Student: The target is flagellar protein FliT from a Candidatus Manganitrophaceae bacterium: MSELTIYKTICCLSEDLLLFAKTGAWDEMITTEEKRRALIEQVKMLSENGRLTEKESGQKVDLIQRILSADTETKTWVEQRMILLQNGFKTERRLLKTYGSHALS

The starting antibody Fv, numbered sequentially along each chain, is: VH: EVQLVESGGGVVQPGGSLRLSCVASGFDFDMSNMNWVRQAPGKGLEWVAFVRAYTNIKYYAESVRGRFTISRDDSKNTVFLQMDSLRPEDTAIYYCAKQDRARPGYRFRFGFDHWGQGTLVTVSS VL: QSALTQPASVSGSPGQSITISCTGTSSNIGRYNLVSWYRQHPGEAPKAIIFDVSYRPSGISNRFSGSKFGNTASLTISGLQAEDEADYYCAALGPKRQWLFGGGTKVTVL

A model of the two together, with the target as the first chain:
């Protein structure tokens, strides 16, 4: 599988992750992220060989930009879900250390 | 410049088979999710089948499950619908439709953004 | 029959506004903002006019607008014109990843 083909696949999986986050398909997200992670490791090995043409390098840059943009929006959806589950363990411990229990509102 | 051209429709007896093809151009077909949607004469639209890019995951309407098979050949920019055990109620115009992808930074356009002209399948006894 | 309910027909005079409803359930239209609308002139393939409840793709007149409240999506056509005479279909994603279509609405310009 060529380096460019791997980036295209990662891009598709990243946009699938965005769809799954928006539709609450969390089990599909876990499975898809596992596949994507494996491809990211694979492409790191190929990228060290530096075999892309000028045109292919431009396509790679465009694909990477799409991947990062999809990840940014996906993170927003995931973070909103984590906020609903009330995730205050580290922040609460820091406040307790800084102010003590009598200072917390 | 996006083009989807269906072919392979025709007249067939009940219980017969047909294979539809849809040749695509003007976009990255290998990154696109593809669908078949049909319309019986004088009736509305009915989704038939879906195939996902790369993972090749397939979904079917209950009305065609077990009788129809969607497939793709990315080297030919072509999506297929193999139709077996055809029934008179399968008589319809069959459209190939491209499904847009979830894209960050753009308004998410989840639906069928381009359609072919359709190919007619007539199942008559 | 159709998973989404649309009126069979809607009519209006040139220049008026009309609204087409599309009613589903809490498991499809009521669950996500993933409703799309398609216009079909006689003898032609469908054409997308609205995505994601209210988004107009490039090339679609701002006379078309979409909205949703609860389990009902709506398409509004303002400044009705002769070329708006067509069949209109709503679509939404179902809980099993199937696409659901409305039965279609014939718009007549009087």
């Amino acid at each position: 599988m060529s380096e460019l083909t791997i980036y295209k696949t990662i891009c598709c999986l990243s946009e699938d992750l965005l769809l799954f986050a928006k539709t609450g398909a969390w089990d599909e997200m876990i499975t898809t992220e596992e596949k994507r992670r494996a491809l990211i490791e694979q492409v790191k090995m190929l990228s060290e060989n530096g075999r892309l043409t000028e045109k292919e390098s431009g396509q790679k840059v465009d694909l990477i930009q799409r991947i990062l943009s999809a990840d940014t929006e996906t993170k927003t959806w995931v973070e909103q879900r984590m906020i609903l589950l009330q995730n205050g363990f580290k922040t609460e411990r820091r406040l307790l250390k800084t102010y003590g229990s009598h200072a917390l509102s | 410049e996006v083009q989807l051209v269906e072919s392979g429709g025709g007249v067939v007896q009940p219980g017969g088979s047909l294979r539809l093809s849809c040749v695509a151009s003007g976009f990255d077909f290998d990154m696109s999710n593809m669908n078949w949607v049909r319309q019986a004469p004088g009736k509305g639209l009915e989704w038939v089948a879906f195939v996902r890019a790369y993972t090749n995951i397939k979904y079917y309407a209950e009305s065609v499950r077990g009788r129809f098979t969607i497939s793709r050949d990315d080297s030919k920019n072509t999506v297929f619908l193999q139709m077996d055990s055809l029934r008179p109620e399968d008589t319809a115009i069959y459209y190939c439709a491209k499904q847009d992808r979830a894209r960050p930074g753009y308004r998410f356009r989840f639906g069928f953004d381009h359609w072919g002209q359709g190919t007619l399948v007539t199942v008559s006894s | 029959q159709s998973a989404l309910t649309q009126p069979a027909s809607v009519s209006g005079s040139p220049g008026q506004s009309i609204t087409i409803s599309c009613t589903g359930t809490s498991s499809n239209i009521g669950r996500y903002n993933l409703v799309s609308w398609y216009r079909q002139h006689p003898g032609e393939a469908p054409k997308a006019i609205i995505f994601d409840v209210s988004y107009r793709p490039s090339g679609i007149s701002n006379r078309f607008s979409g909205s949703k409240f609860g389990n009902t999506a709506s398409l509004t056509i303002s400044g009705l014109q002769a070329e708006d005479e067509a069949d209109y279909y709503c679509a939404a994603l179902g809980p099993k990843r199937q696409w659901l279509f409305g039965g279609g609405t014939k718009v007549t310009v009087l």

Tutor: All effects on binding here are estimated from modeled structures and await experimental testing.

Student: Is heavy-chain R103K/P104G deleterious to binding?

Tutor: No, it is predicted to be about neutral. Arg103 sits uncomfortably near the target's Arg66, while Pro104 rests against its Ser69 and Ala70. Neither replacement keeps a stable contact, so relieved repulsion may offset lost packing. The starting design remains the incumbent.

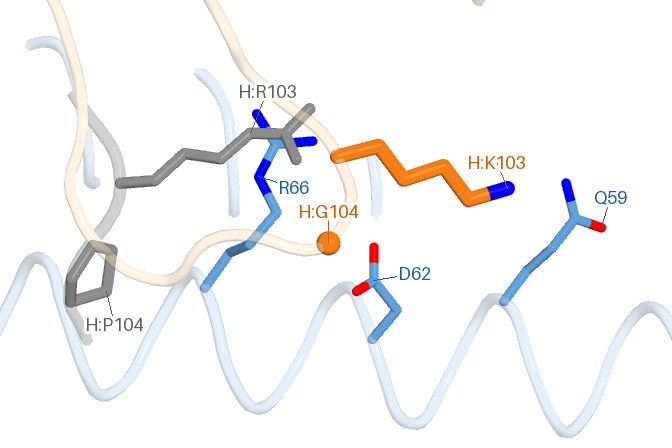
Heavy-chain R103K/P104G near the target's Gln59, Asp62 and Arg66, with old side chains gray, new ones orange and target residues blue. Each close-up shows one of several predicted models, with close polar atoms joined by dashes; the text counts only contacts that most of the models share.

Student: What consequence does heavy-chain M31F/R101D have?

Tutor: Predicted binding becomes far weaker. Met31 nestles among the target's Lys8, Cys11, Cys12 and Leu63, and Arg101 pairs with its Glu15 and Asp16. The mutant cannot be placed reliably, but a rigid ring could crowd the first site and an acid repel the second.

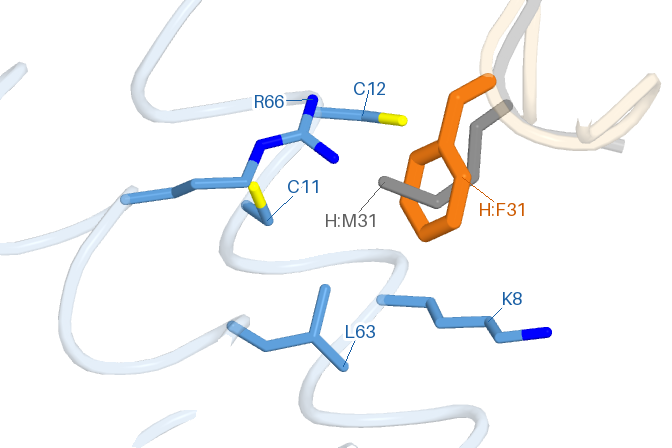
Heavy-chain M31F overlaid on the earlier pose, beside the target's Lys8, Cys11, Cys12 and Leu63.

Student: Does heavy-chain P104I/F108V compromise binding?

Tutor: No, it's a large predicted improvement and becomes the incumbent. Ile104 gives up proline's contacts, and Val108 lies against the target's Glu15, whereas phenylalanine met Leu19 and Lys22. Heavy-chain Tyr106 now hydrogen-bonds to the target's Asp62 and leans on Gln65, suggesting that the CDR-H3 loop settles differently.

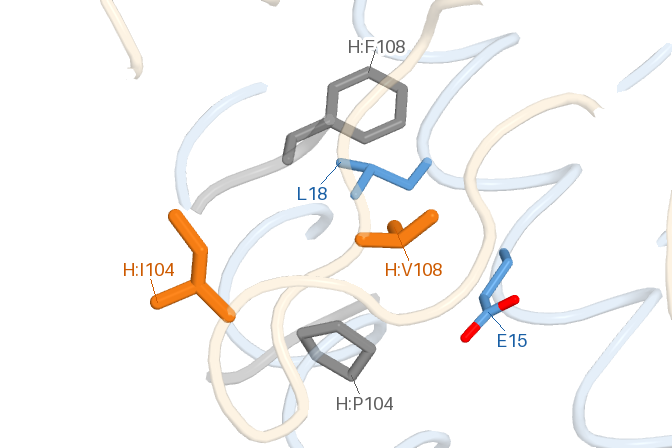
Heavy-chain P104I/F108V with the target's Glu15 and Leu18.

Student: Is heavy-chain R101F/F110D deleterious?

Tutor: Yes, severely, by prediction. Phe101 still touches the target's Glu15 but loses arginine's salt bridges and its hydrogen bond to the Cys12 backbone. Phe110 covers the target's Leu18 and Leu19, a greasy patch that aspartate only grazes. Heavy-chain Tyr106 also loses its new contacts.

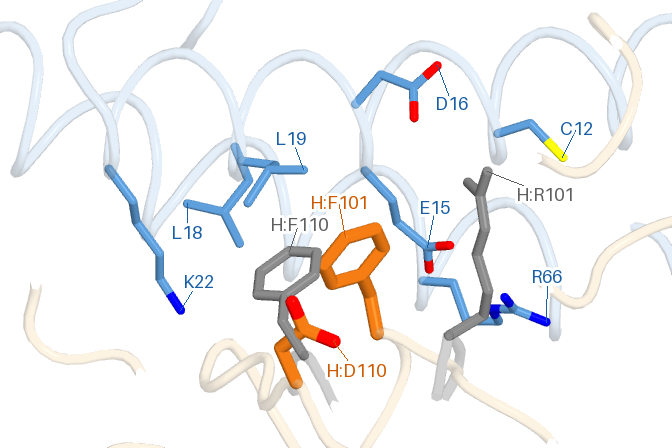
Heavy-chain R101F/F110D with the target's Glu15, Asp16, Leu18 and Leu19.

Student: What does heavy-chain A53M/Y54F do?

Tutor: Modeled binding becomes weaker. Both new CDR-H2 side chains press against the target's Cys12, and position 54 retains its contact with Thr9. However, heavy-chain Arg101 loses its salt bridge to Asp16, so the added packing may come at a neighbor's expense.

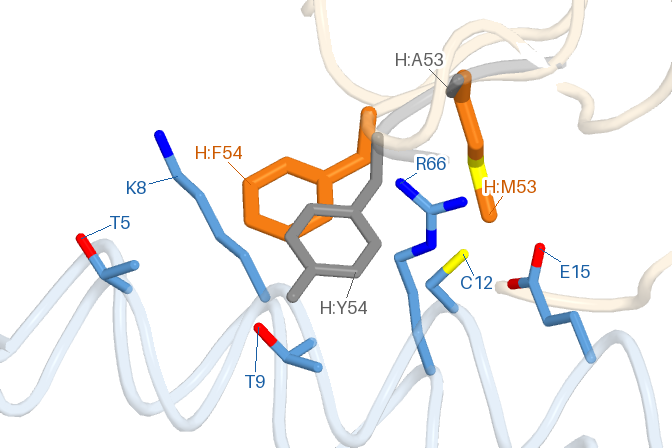
Heavy-chain A53M/Y54F with the target's Thr9 and Cys12.

Student: Does heavy-chain T55D/I104S compromise binding?

Tutor: No, it's a predicted improvement and the new incumbent. Asp55 only brushes the target's Lys35, though their charges are complementary, and Ser104, like isoleucine, has no lasting contact. Heavy-chain Tyr54 gains a hydrogen bond to the target's Asp16, so the benefit may be indirect.

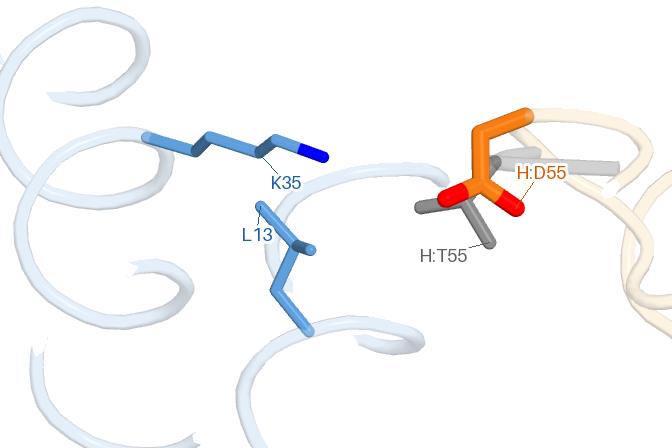
Heavy-chain T55D with the target's Leu13 and Lys35.

Student: Is heavy-chain Y54V/Y106F deleterious?

Tutor: Yes, it is predicted to be highly deleterious. Val54 keeps the target's Thr9 and Cys12 but no longer reaches Leu13 or Asp16. Phe106 lacks the hydroxyl that bonds to Asp62. Both tyrosines seem useful for combining a broad ring with a hydrogen-bond donor.

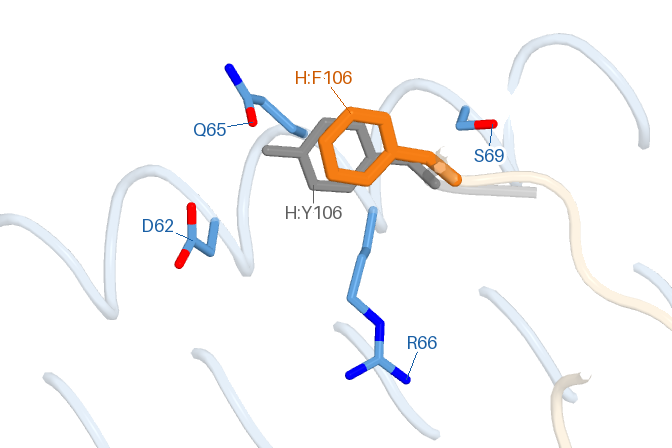
Heavy-chain Y106F with the target's Asp62, Gln65, Arg66 and Ser69.

Student: What follows from heavy-chain R103K/Y106F?

Tutor: Predicted binding weakens. In this incumbent, Arg103 forms a salt bridge with the target's Glu15, which lysine fails to keep despite having the same charge. Phe106 retains just its backbone hydrogen bond to Ser69.

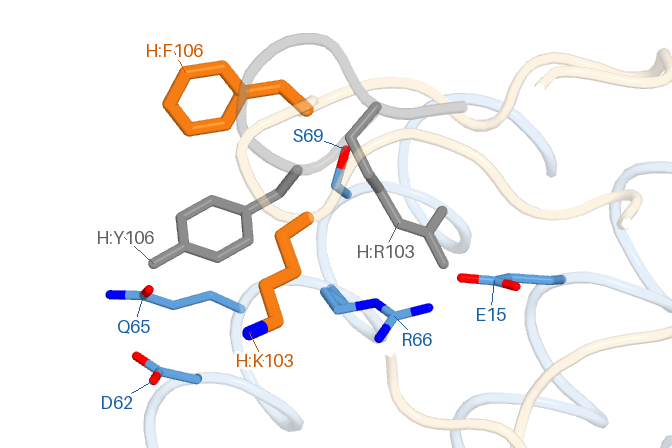
Heavy-chain R103K/Y106F with the target's Glu15, Asp62, Arg66 and Ser69.

Student: Does heavy-chain D30A/M31R compromise binding?

Tutor: Yes, greatly, according to the prediction, and no dependable pose emerges. Alanine cannot reproduce Asp30's salt bridge to the target's Lys8, and arginine would bring positive charge into methionine's largely nonpolar niche beside that lysine.

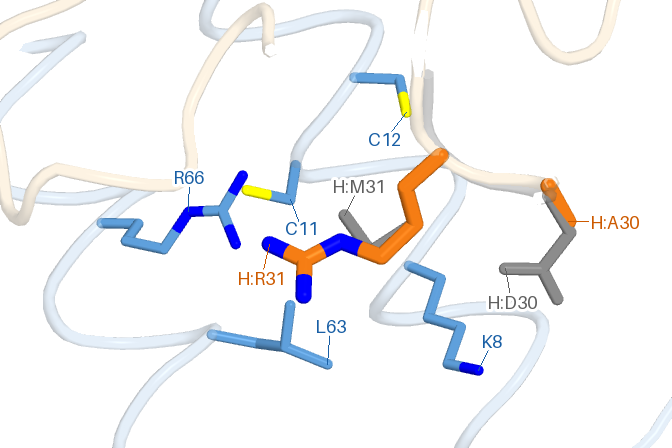
Heavy-chain D30A/M31R overlaid on the earlier pose, beside the target's Lys8, Cys11, Cys12 and Leu63.

Student: Is heavy-chain Y106F with light-chain L93V deleterious?

Tutor: Yes, the predicted loss is large. Phe106 merely rests on the target's Ser69, without tyrosine's hydrogen bonds, and the shorter Val93 loses leucine's faint contact with Leu19 and Thr23. Every Y106F mutant so far fares worse, implicating the hydroxyl, although each carries another mutation.

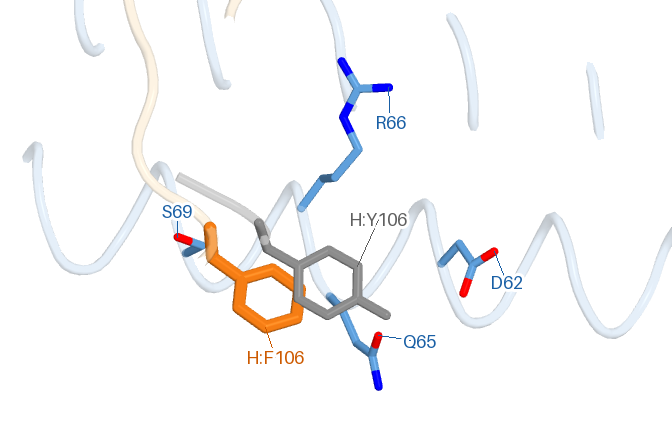
Heavy-chain Y106F with the target's Asp62, Gln65, Arg66 and Ser69.

Student: What consequence does heavy-chain R103D with light-chain L34N have?

Tutor: Binding is expected to weaken. Asp103 removes the repulsion with the target's Arg66, but forfeits the Glu15 salt bridge and finds no partner. Asn34, like leucine, only skims Leu19 and Thr23. Heavy-chain Arg109 also comes near the target's like-charged Lys22.

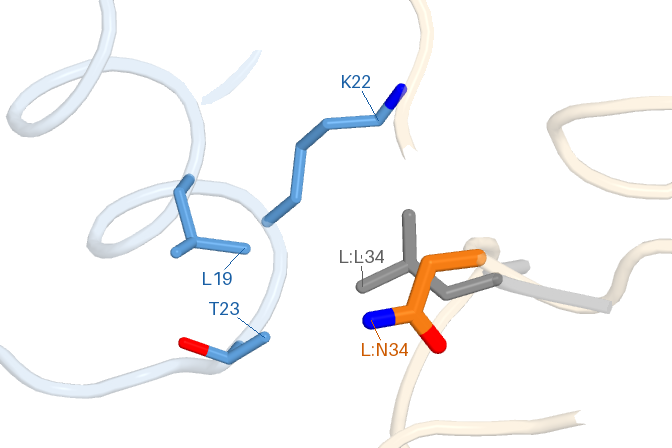
Light-chain L34N with the target's Leu19, Lys22 and Thr23.

Student: Does heavy-chain D30Y/R107K compromise binding?

Tutor: No, it improves predicted binding and becomes the incumbent. Tyr30 trades aspartate's salt bridge for packing against the target's Thr5 and Lys8 and a hydrogen bond to Thr9, while heavy-chain Asp28 takes over pairing with Lys8. Position 107 stays peripheral, near Ser69 and Glu73, so the tyrosine is the likelier contributor.

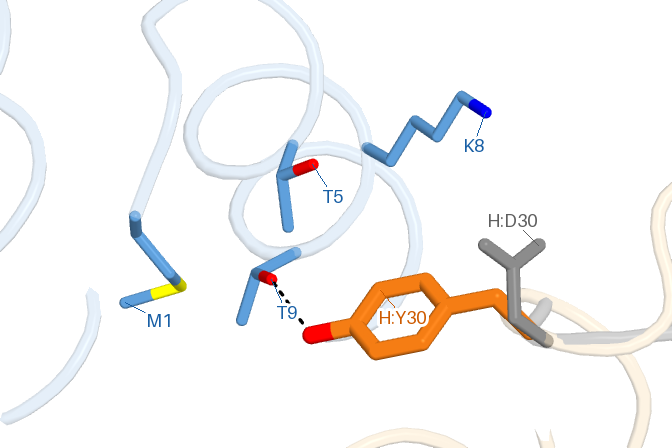
Heavy-chain D30Y with the target's Thr5, Lys8 and Thr9.

Student: Is heavy-chain Y30D/Y106R deleterious?

Tutor: Yes, by prediction. Asp30 reclaims the target's Lys8, but the ring's contacts and heavy-chain Asp28's salt bridge disappear. Arg106 hydrogen-bonds to Gln65 and loses Asp62 and Arg66, so an opposite charge alone apparently does not secure Asp62.

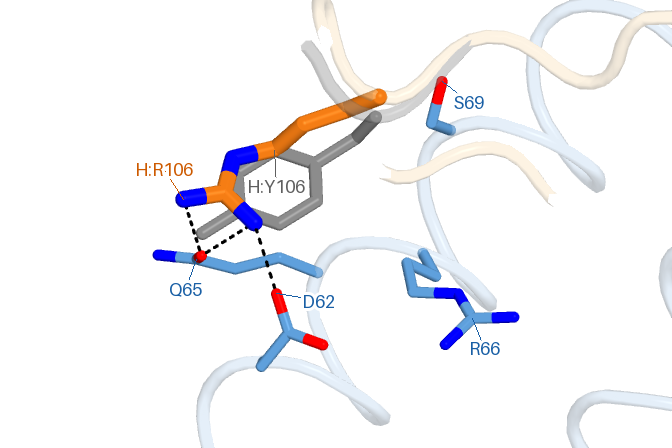
Heavy-chain Y106R with the target's Asp62, Gln65, Arg66 and Ser69.

Student: What does heavy-chain R101E/V108F do?

Tutor: Computed binding becomes weaker. Glu101 gains a salt bridge to the target's Arg66 but now faces Glu15, arginine's former partner, with a like charge. Phe108 adds contact with Leu18, apparently too little to compensate.

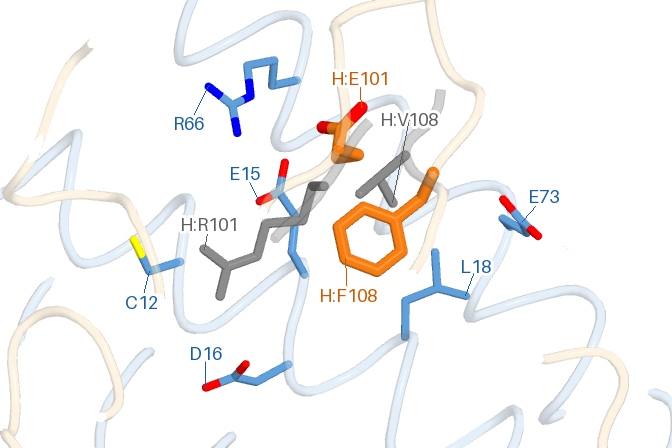
Heavy-chain R101E/V108F with the target's Glu15, Leu18 and Arg66.

Student: Does heavy-chain Y54R with light-chain L34I compromise binding?

Tutor: Yes, in the model it does. Arg54 touches the target's Thr9 and Cys12 but loses tyrosine's contact with Leu13 and hydrogen bond to Asp16. Ile34 remains marginal, and heavy-chain Tyr30 loses its bond to Thr9.

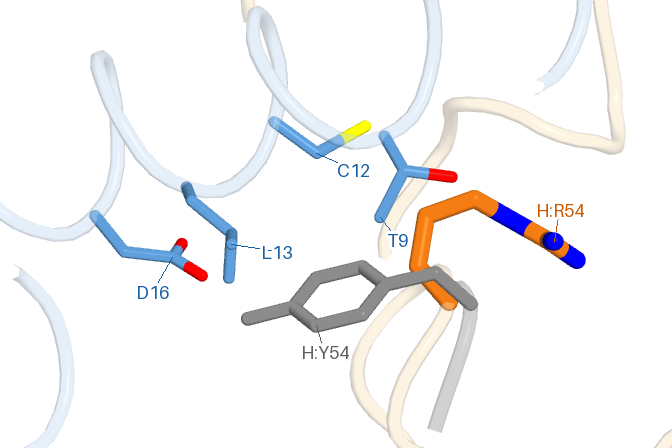
Heavy-chain Y54R with the target's Thr9, Cys12, Leu13 and Asp16.

Student: Which design is best overall?

Tutor: The one carrying heavy-chain D30Y/T55D/P104S/R107K/F108V, predicted to bind far better than the start, with a confidently modeled interface: VH: EVQLVESGGGVVQPGGSLRLSCVASGFDFYMSNMNWVRQAPGKGLEWVAFVRAYDNIKYYAESVRGRFTISRDDSKNTVFLQMDSLRPEDTAIYYCAKQDRARSGYKVRFGFDHWGQGTLVTVSS VL: QSALTQPASVSGSPGQSITISCTGTSSNIGRYNLVSWYRQHPGEAPKAIIFDVSYRPSGISNRFSGSKFGNTASLTISGLQAEDEADYYCAALGPKRQWLFGGGTKVTVL

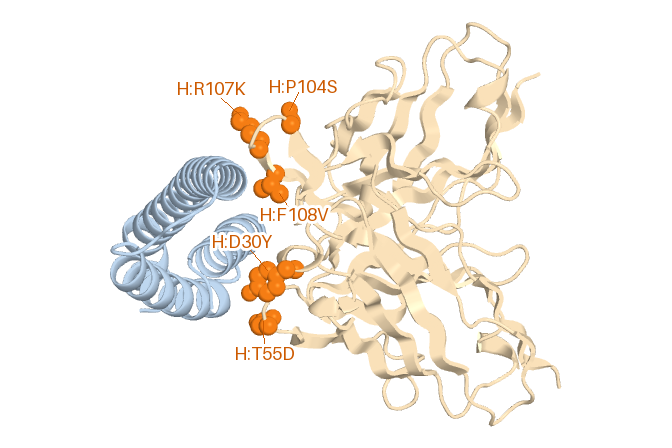
The final complex, with the target pale blue, the antibody pale orange and side chains differing from the start as orange spheres.

Student: What does this target want from a binder?

Tutor: The mutations come in pairs, so single positions are judged by inference. On the heavy chain, the predictions favor tyrosines that both pack and hydrogen-bond: at 30 for the target's Thr9, 54 for Asp16 and 106 for Asp62. They favor nonpolar Met31 by Cys11 and Leu63, Phe110 over Leu18 and Leu19, and compact Val108 alongside a non-proline residue at 104.

Charges should be complementary: heavy-chain Arg101 and Arg103 with the target's Glu15, Asp28 with Lys8, Asp55 with Lys35 and Arg109 with Glu73. Light-chain Asp52 and Arg97 pair with the target's Lys22 and Glu28, though neither is varied here. The predictions disfavor acids at heavy-chain 101, 103 or 110, a ring or charge at 31, and replacing any of those tyrosines.